The target is a SPOR domain-containing protein from Stutzerimonas balearica, possibly a single domain of it, with the sequence: MRPVAPTSAPATTEAASAPVRTGWVVQVARVSNRNTAEALQERLRAEGYDAFIGDAGAMTLVYAGPLADRDEANRLRDRLSAEQRLDGIVVRIGDD

The binder is a nanobody (VHH) of 112 residues, whose starting sequence is: EVQLVESGGGLVQAGGSLRLSCVASGIDIERVQIAWYRQPPGNERDWVATIVWSLIDYADSVKGRFTVSRDNAKNTLYLQMNSLEPEDTATYYCWDGRSNIWGQGTLVTVSS

Co-folded model of the target and the binder:
């Protein structure tokens, strides 16, 4: 009798949507114009931050992160505020 | 508490200019996203311009005619509106993107 090793592969369903990023983030902008969000994302990345875009209805959101825990996100928020003079809000995303 | 107070609206002839002001308290406008929106009579609020960090962006309909600037010492955002058209008639609002607080608005009327 041979044991069959279970695969640790994800679910068999092929979802059409891209995975939503999850974790703690610093939200720095909320815009109606996606081009503005993309420009801010690119600027943050050029300054060395991990940045990405989310959607919330008619608005487009710009985040820095994600980070594993709230304390790391608080430190990122404080760094952005102190070094870049950009005040954001720590939020958790992906808990729909 | 965040408060935004717009001023500088009025009646102006087509082709004319106005400068709007938005005085903020409870935030430092240099450190947050702050924006101009407008609501034409009987219509929804439309985005006009944003300043966030070092980025300034404009709606296509106002690009080249409107200019956003800040006076950080006065915690004041400005909207310089040139070459005004009747379609620019609206109540203009300042908006703080961090707190989601709006000002009371200032009415701009552009006559032909």
């Amino acid at each position: 009798m041979r044991p069959v090793a279970p695969t640790s592969a994800p679910a068999t369903t092929e979802a059409a949507s891209a995975p939503v990023r999850t974790g703690w983030v610093v939200q720095v902008a909320r815009v109606s114009n996606r081009n503005t969000a993309e420009a801010l994302q690119e600027r943050l990345r050029a300054e060395g931050y991990d940045a990405f875009i989310g959607d919330a209805g008619a608005m487009t959101l710009v985040y820095a992160g994600p980070l594993a825990d709230r304390d790391e996100a608080n430190r990122l928020r404080d760094r952005l505020s102190a070094e870049q003079r950009l005040d954001g809000i720590v939020v958790r995303i992906g808990d729909d | 508490e965040v408060q935004l107070v717009e001023s500088g609206g009025g009646l102006v002839q087509a082709g004319g200019s106005l400068r709007l002001s938005c005085v903020a308290s409870g935030i430092d406008i240099e450190r947050v996203q702050i924006a101009w929106y407008r609501q034409p009579p009987g219509n929804e609020r439309d985005w006009v311009a944003t300043i966030v960090w070092s980025l300034i962006d404009y709606a296509d309909s106002v690009k080249g005619r409107f200019t956003v600037s800040r006076d950080n010492a006065k915690n004041t955002l400005y909207l310089q509106m040139n070459s005004l058209e009747p379609e620019d008639t609206a109540t203009y609002y300042c908006w703080d993107g961090r707190s989601n607080i709006w000002g009371q608005g200032t009415l701009v009327t552009v006559s032909s």

Both chains are numbered sequentially, so nanobody positions do not follow an antibody numbering scheme. All structures and outcomes come from prediction rather than measurement, and real binding may differ.

The site spans two helices, neighbouring strands and their connecting loops. At the start, the binder's CDR1 meets target S81, R85 and D87 through R31, and target A29 and R30 through Q33. In CDR2, W53 lies among target L40, R43, L44, Q84 and L86, while D57 hydrogen-bonds to target T36. CDR3 reaches target R30, D87 and I89.

## Trial 1: T50I

For T50I, the predicted effect on binding is unfavorable. Binder T50, in CDR2, has no persistent contact with the target, whereas isoleucine rests against target V31. The added contact does not explain the decline, though the lost hydroxyl may matter.

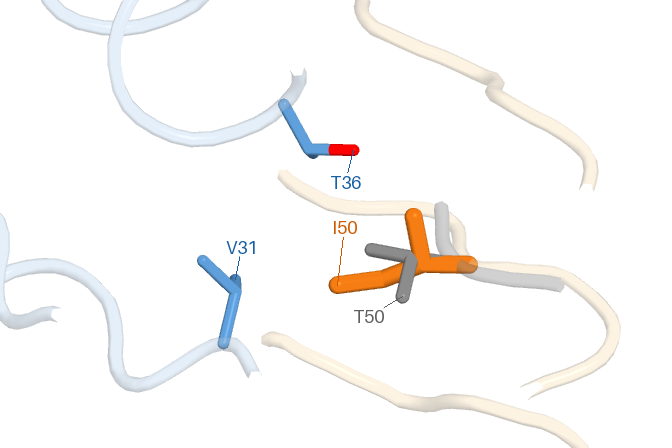
T50I is shown with target V31 and T36, with the old side chain gray, the new one orange and target residues blue. Only one of the repeated predictions is pictured each time, with dashes for its possible hydrogen bonds; some don't hold up in repeat predictions, and the text doesn't count them.

## Trial 2: G97I

Relative to the working design, G97I is predicted to bind worse. The backbone of this CDR3 glycine hydrogen-bonds to target R30, and isoleucine trades that bond for contact with target A29. A branched side chain plausibly prevents the close approach that glycine allows.

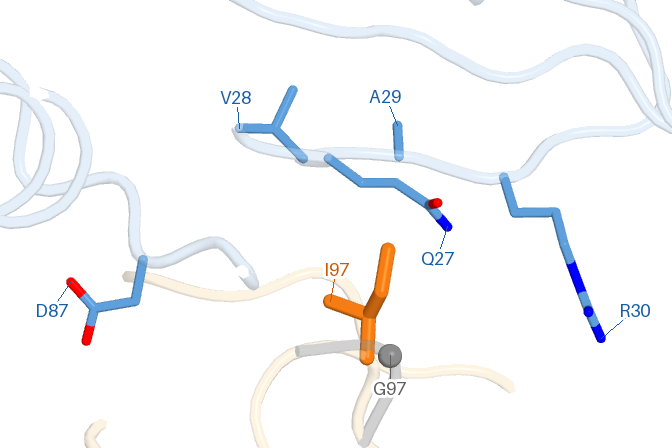
G97I is shown with target Q27 to R30 and D87, the old binder laid onto the new pose.

## Trial 3: T50K+W95K

In the T50K+W95K variant, the modelled interaction is greatly weakened. Binder W95, in CDR3, previously lay against target R30, while T50 had no lasting contact. The variant cannot be placed reliably on the target. Two new positive charges near an arginine could be repulsive, but their effects cannot be separated.

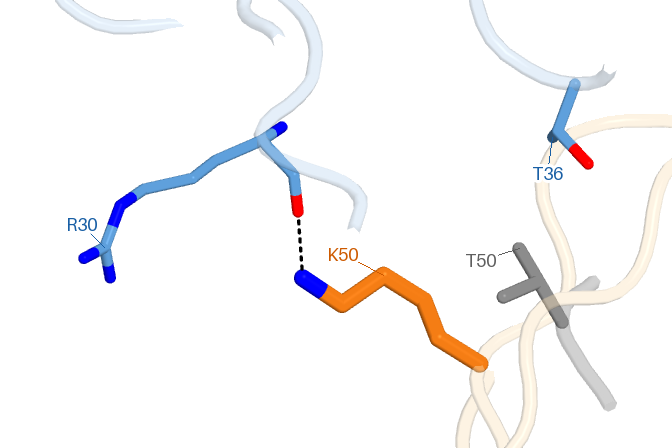
T50K is shown with target R30 and T36.

## Trial 4: R31K+W53Y

R31K+W53Y is expected to leave the nanobody less able to bind. Binder K31 keeps a hydrogen bond to target S81 and the backbone bond with target D87, but loses the D87 salt bridge and the bond to the S81 backbone. Binder Y53 touches the same five residues as tryptophan, yet no longer hydrogen-bonds to the target Q84 backbone. Either mutation could be responsible.

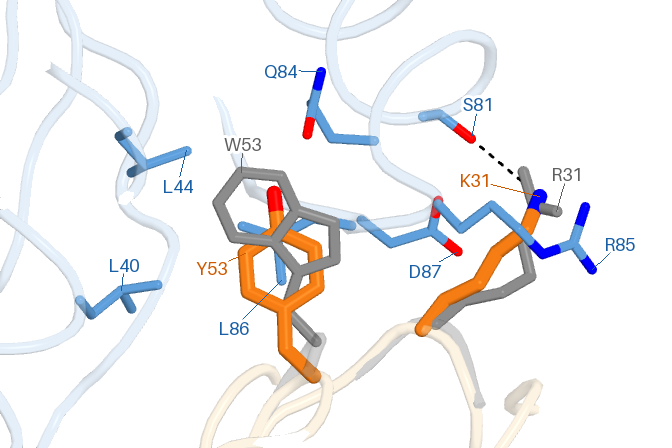
W53Y and R31K are shown with target L40, L44, S81 and Q84 to D87.

## Trial 5: L55T

L55T reduces predicted binding. The CDR2 leucine covers target A39 and L40, while threonine touches T36 and L40. The smaller, more polar side chain is probably a poorer match for this nonpolar helix surface.

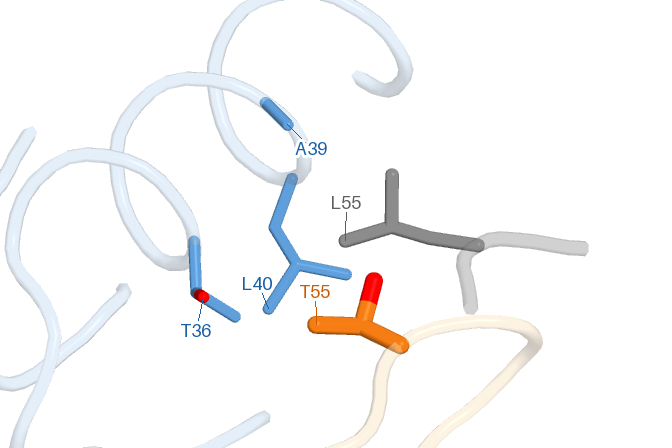
L55T is shown with target T36, A39 and L40.

## Trial 6: R31L+D57S

The computed verdict on R31L+D57S is strongly unfavorable. Leucine cannot reproduce the polar bonds from the binder R31 side chain to target S81 and D87, and serine shortens and neutralizes the residue that bonds to target T36. No dependable binding arrangement emerges, so neither loss can be singled out.

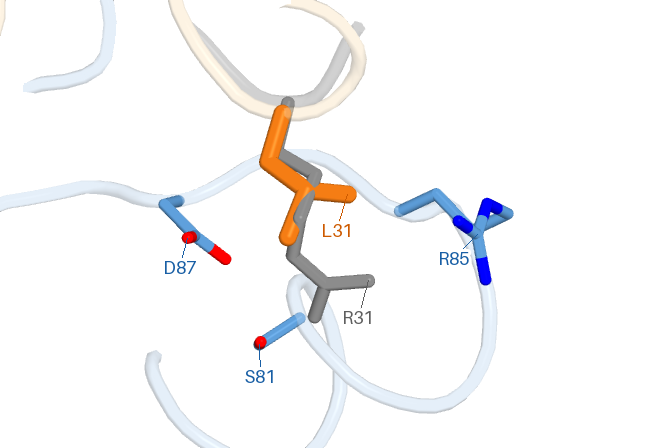
R31L is shown with target S81, R85 and D87, the variant laid onto the earlier design's pose.

## Trial 7: R31P

Compared with the working design, R31P is expected to bind about equally well. Proline gives up the hydrogen bonds to target S81 and the salt bridge to D87, but sits against target R85, L86 and D87 and retains the backbone bond with D87. It also removes a positive charge beside target R85. The arginine's polar contacts thus appear dispensable, perhaps because that repulsion offsets them. The mutation is not kept.

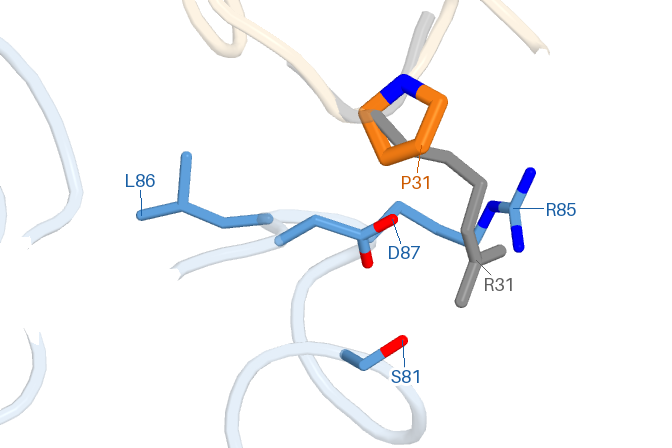
R31P is shown with target S81, R85, L86 and D87.

## Trial 8: R31K

With R31K alone, the interaction is predicted to be roughly preserved. Lysine retains a hydrogen bond to target S81, both the salt bridge and backbone bond with D87, and the like charge near R85. Binder D28 and E30 also gain contacts with target R85. This result points to W53Y as the likelier cause of the decline in trial 4. The working design remains the starting sequence.

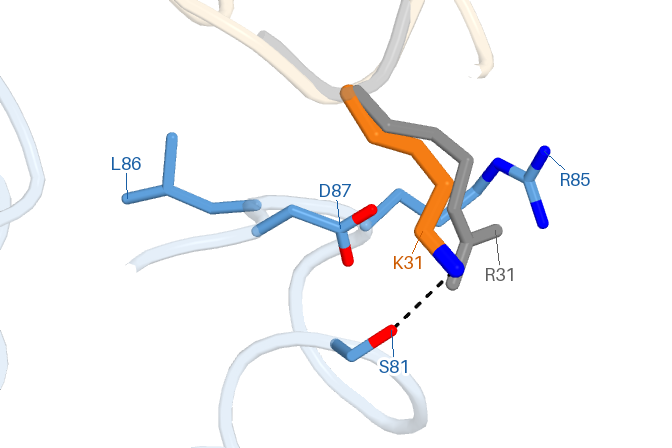
R31K is shown with target S81, R85, L86 and D87.

## Trial 9: D57L

D57L is expected to leave the nanobody far less able to bind. Leucine still touches target T36 but cannot hydrogen-bond to it as aspartate does. Target N33 and N35 lie nearby, so a nonpolar group is probably ill suited here. By extension, D57S may have contributed to the result of trial 6.

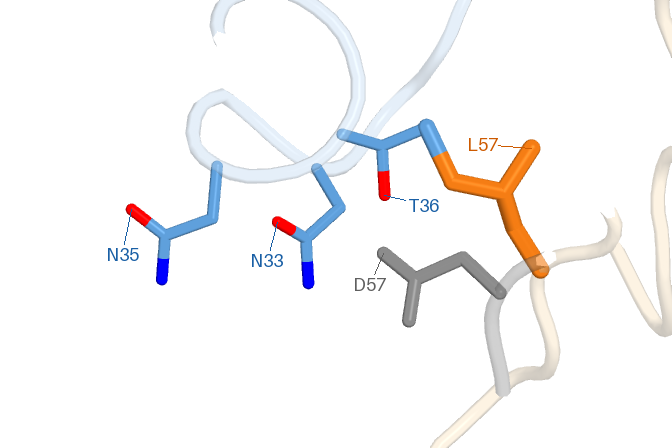
D57L is shown with target N33, N35 and T36.

## Trial 10: Q33K

Q33K sharply reduces predicted binding. Binder Q33 lies against target A29 and hydrogen-bonds to the backbone of target R30, whereas the lysine variant has no well-defined placement. A neutral amide can both donate and accept hydrogen bonds along a strand. Lysine can only donate, and would bring a positive charge close to the arginine.

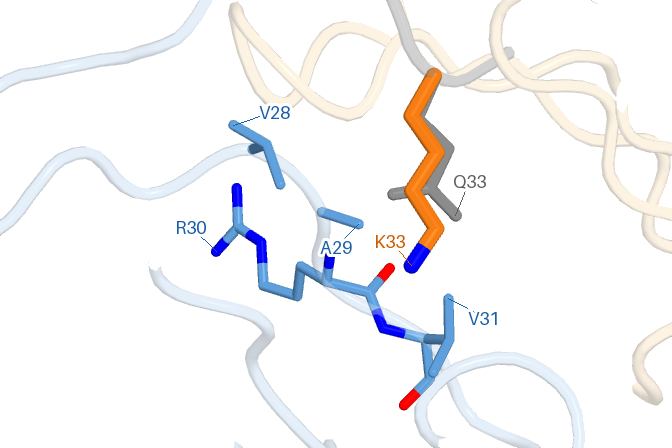
Q33K is shown with target V28 to V31, the variant laid onto the earlier design's pose.

## Trial 11: R31Y+W95V

For R31Y+W95V, the predicted effect is favorable. Binder Y31 keeps the contacts with target R85 and D87, including the backbone bond, while shedding the S81 bonds, the salt bridge and the charge beside R85. Binder V95 loses tryptophan's contact with target R30.

Elsewhere, binder Q33 reaches target V31, and W53 gains a hydrogen bond to the target R85 backbone. Binder R98 exchanges its salt bridge with target D87 for a backbone bond to target Q27. The interface may therefore be settling into a better fit, although neither mutation can be credited alone. Both enter the working design.

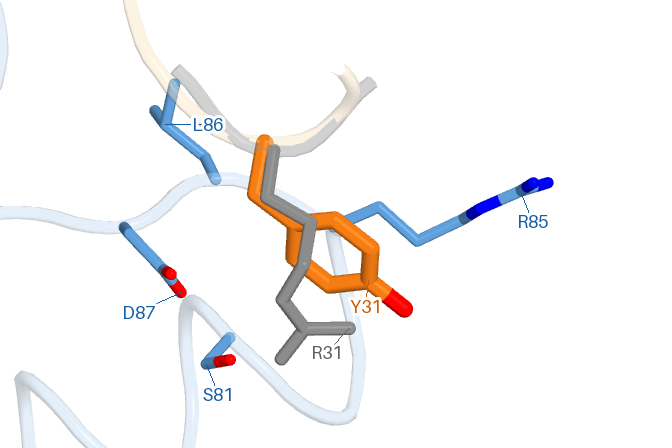
R31Y is shown with target S81, R85, L86 and D87.

## Trial 12: N100W

Relative to the updated working design, N100W is predicted to bind better. The CDR3 asparagine touches and hydrogen-bonds to target R30. Tryptophan loses that bond but lies against both R30 and target M59. Its broad ring suits the arginine's flat guanidinium group and the nonpolar methionine, which may account for the gain. N100W is carried forward.

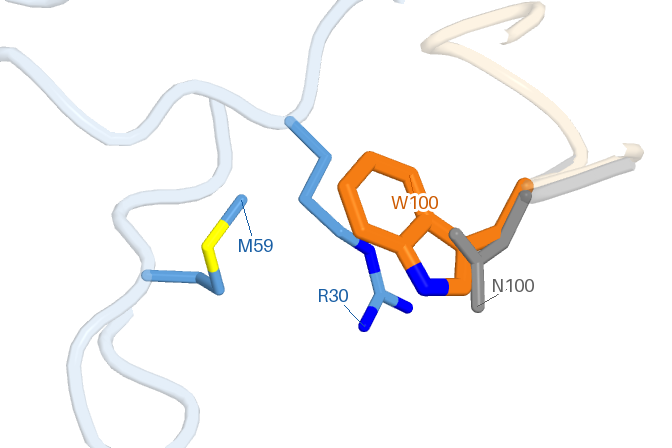
N100W is shown with target R30 and M59.

## Trial 13: I56R

In the I56R variant, the modelled interaction is essentially preserved. Neither side chain at this CDR2 position makes sustained contact with the target, consistent with its tolerance of a large chemical change. The mutation is not retained.

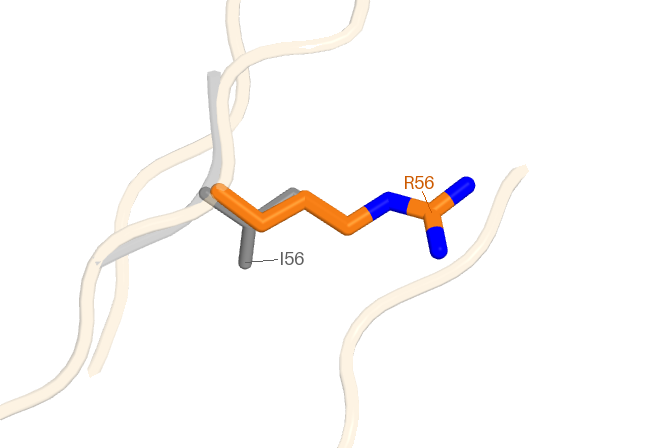
I56R is shown, with no target residue close enough to be drawn.

## Trial 14: I34M

I34M is expected to leave the nanobody better able to bind. Neither residue at this CDR1 position touches the target consistently, and two contacts disappear: binder V52 with target L40, and the hydrogen bond from binder D57 to target T36. D57 bonds to target N33 in the resulting design. The contacts do not explain the gain, which may arise from packing within the nanobody. I34M joins the working design.

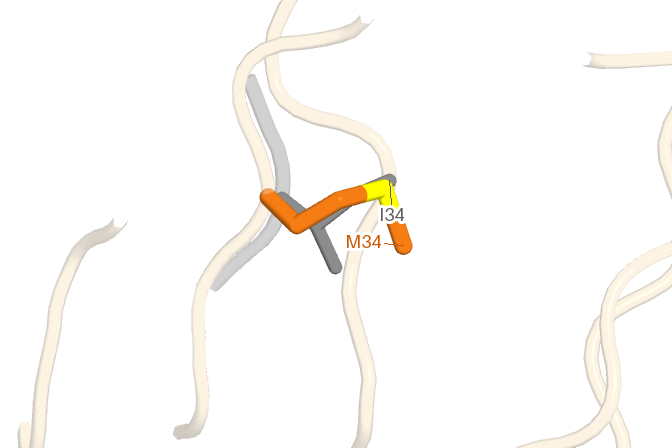
I34M is shown, with no target residue close enough to be drawn.

## Trial 15: W53Q+D57R

W53Q+D57R greatly reduces predicted binding. Before mutation, binder W53 rests among target L40, R43, L44 and L86 and bonds to the backbones of Q84 and R85, while binder D57 bonds to target N33. Afterwards, the complex cannot be modelled with confidence. Glutamine removes much of the nonpolar surface and arginine reverses a charge, and either could be disruptive.

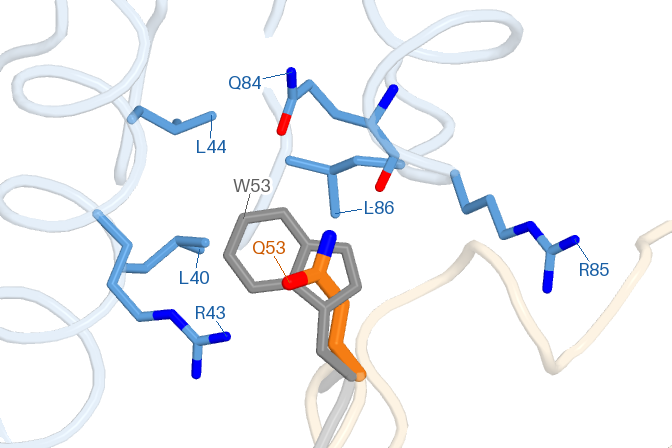
W53Q is shown with target L40, R43, L44 and Q84 to L86, the variant laid onto the earlier design's pose.

## Trial 16: Y31F

The computed effect of Y31F on binding is about neutral. Phenylalanine keeps the contacts with target R85 and D87 and the backbone bond, and also touches target S81. The tyrosine hydroxyl appears to contribute little, and Y31 stays in the working design.

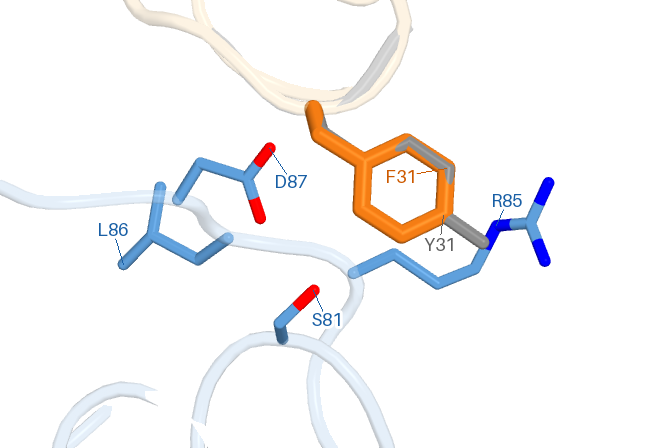
Y31F is shown with target S81, R85, L86 and D87.

## Trial 17: Q33W+S99F

Against the working design, Q33W+S99F is expected to bind much worse. Binder W33 adds target T36 and L40 to its contacts with A29 and V31, but loses the hydrogen bond to the target R30 backbone. In CDR3, F99 presses against target I89, which serine only grazes. Binder R98 regains its salt bridge with target D87 but loses its contacts with target Q27 and V28, while binder E30 and D57 gain contacts with target R85 and T36, respectively. The added bulk may displace the binder from the strand, though the two mutations cannot be separated.

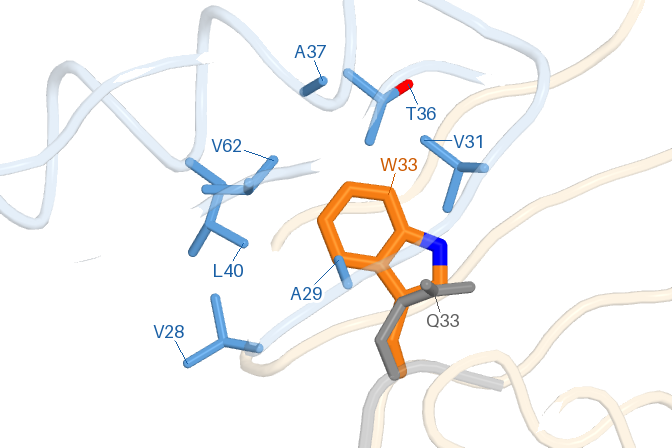
Q33W is shown with target V28, A29, V31, T36, A37, L40 and V62.

## The resulting design

The best design carries R31Y+I34M+W95V+N100W. It has a confidently modelled interface and is predicted to bind far better than the starting nanobody. Its sequence is: EVQLVESGGGLVQAGGSLRLSCVASGIDIEYVQMAWYRQPPGNERDWVATIVWSLIDYADSVKGRFTVSRDNAKNTLYLQMNSLEPEDTATYYCVDGRSWIWGQGTLVTVSS

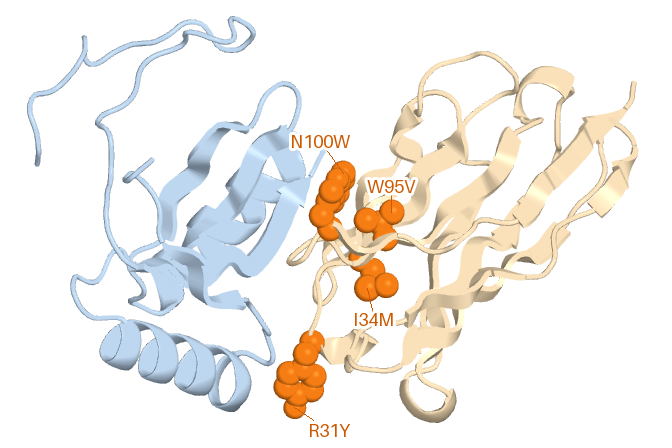
The final complex is shown with the target pale blue, the binder pale orange and the side chains that differ from the start as orange spheres.

The predictions favor a binder that follows the target strand from Q27 to V31 closely, with hydrogen bonds from binder Q33, G97 and R98. This suggests a neutral amide at binder position 33 and glycine at 97. On the helical surface, they favor tryptophan at 53, against target L40, R43, L44 and L86, and leucine at 55, against target A39. A second tryptophan, at 100, covers target R30 and M59.

Around target S32, N33 and T36, the modelled interface is largely polar, involving binder T50 and D57 along with framework Y37 and W47. Binder position 31 accepts basic, aromatic or proline side chains, all of which keep the backbone bond with target D87, while binder E30 pairs with target R85. Methionine at 34 is preferred despite making no direct contact.

The predictions argue against lysine at binder position 33, nonpolar replacements at 50 or 57, a bulky residue at 97, and smaller side chains at 53 or 55. Extra contacts are not enough in themselves, particularly when they cost a hydrogen bond along the target strand.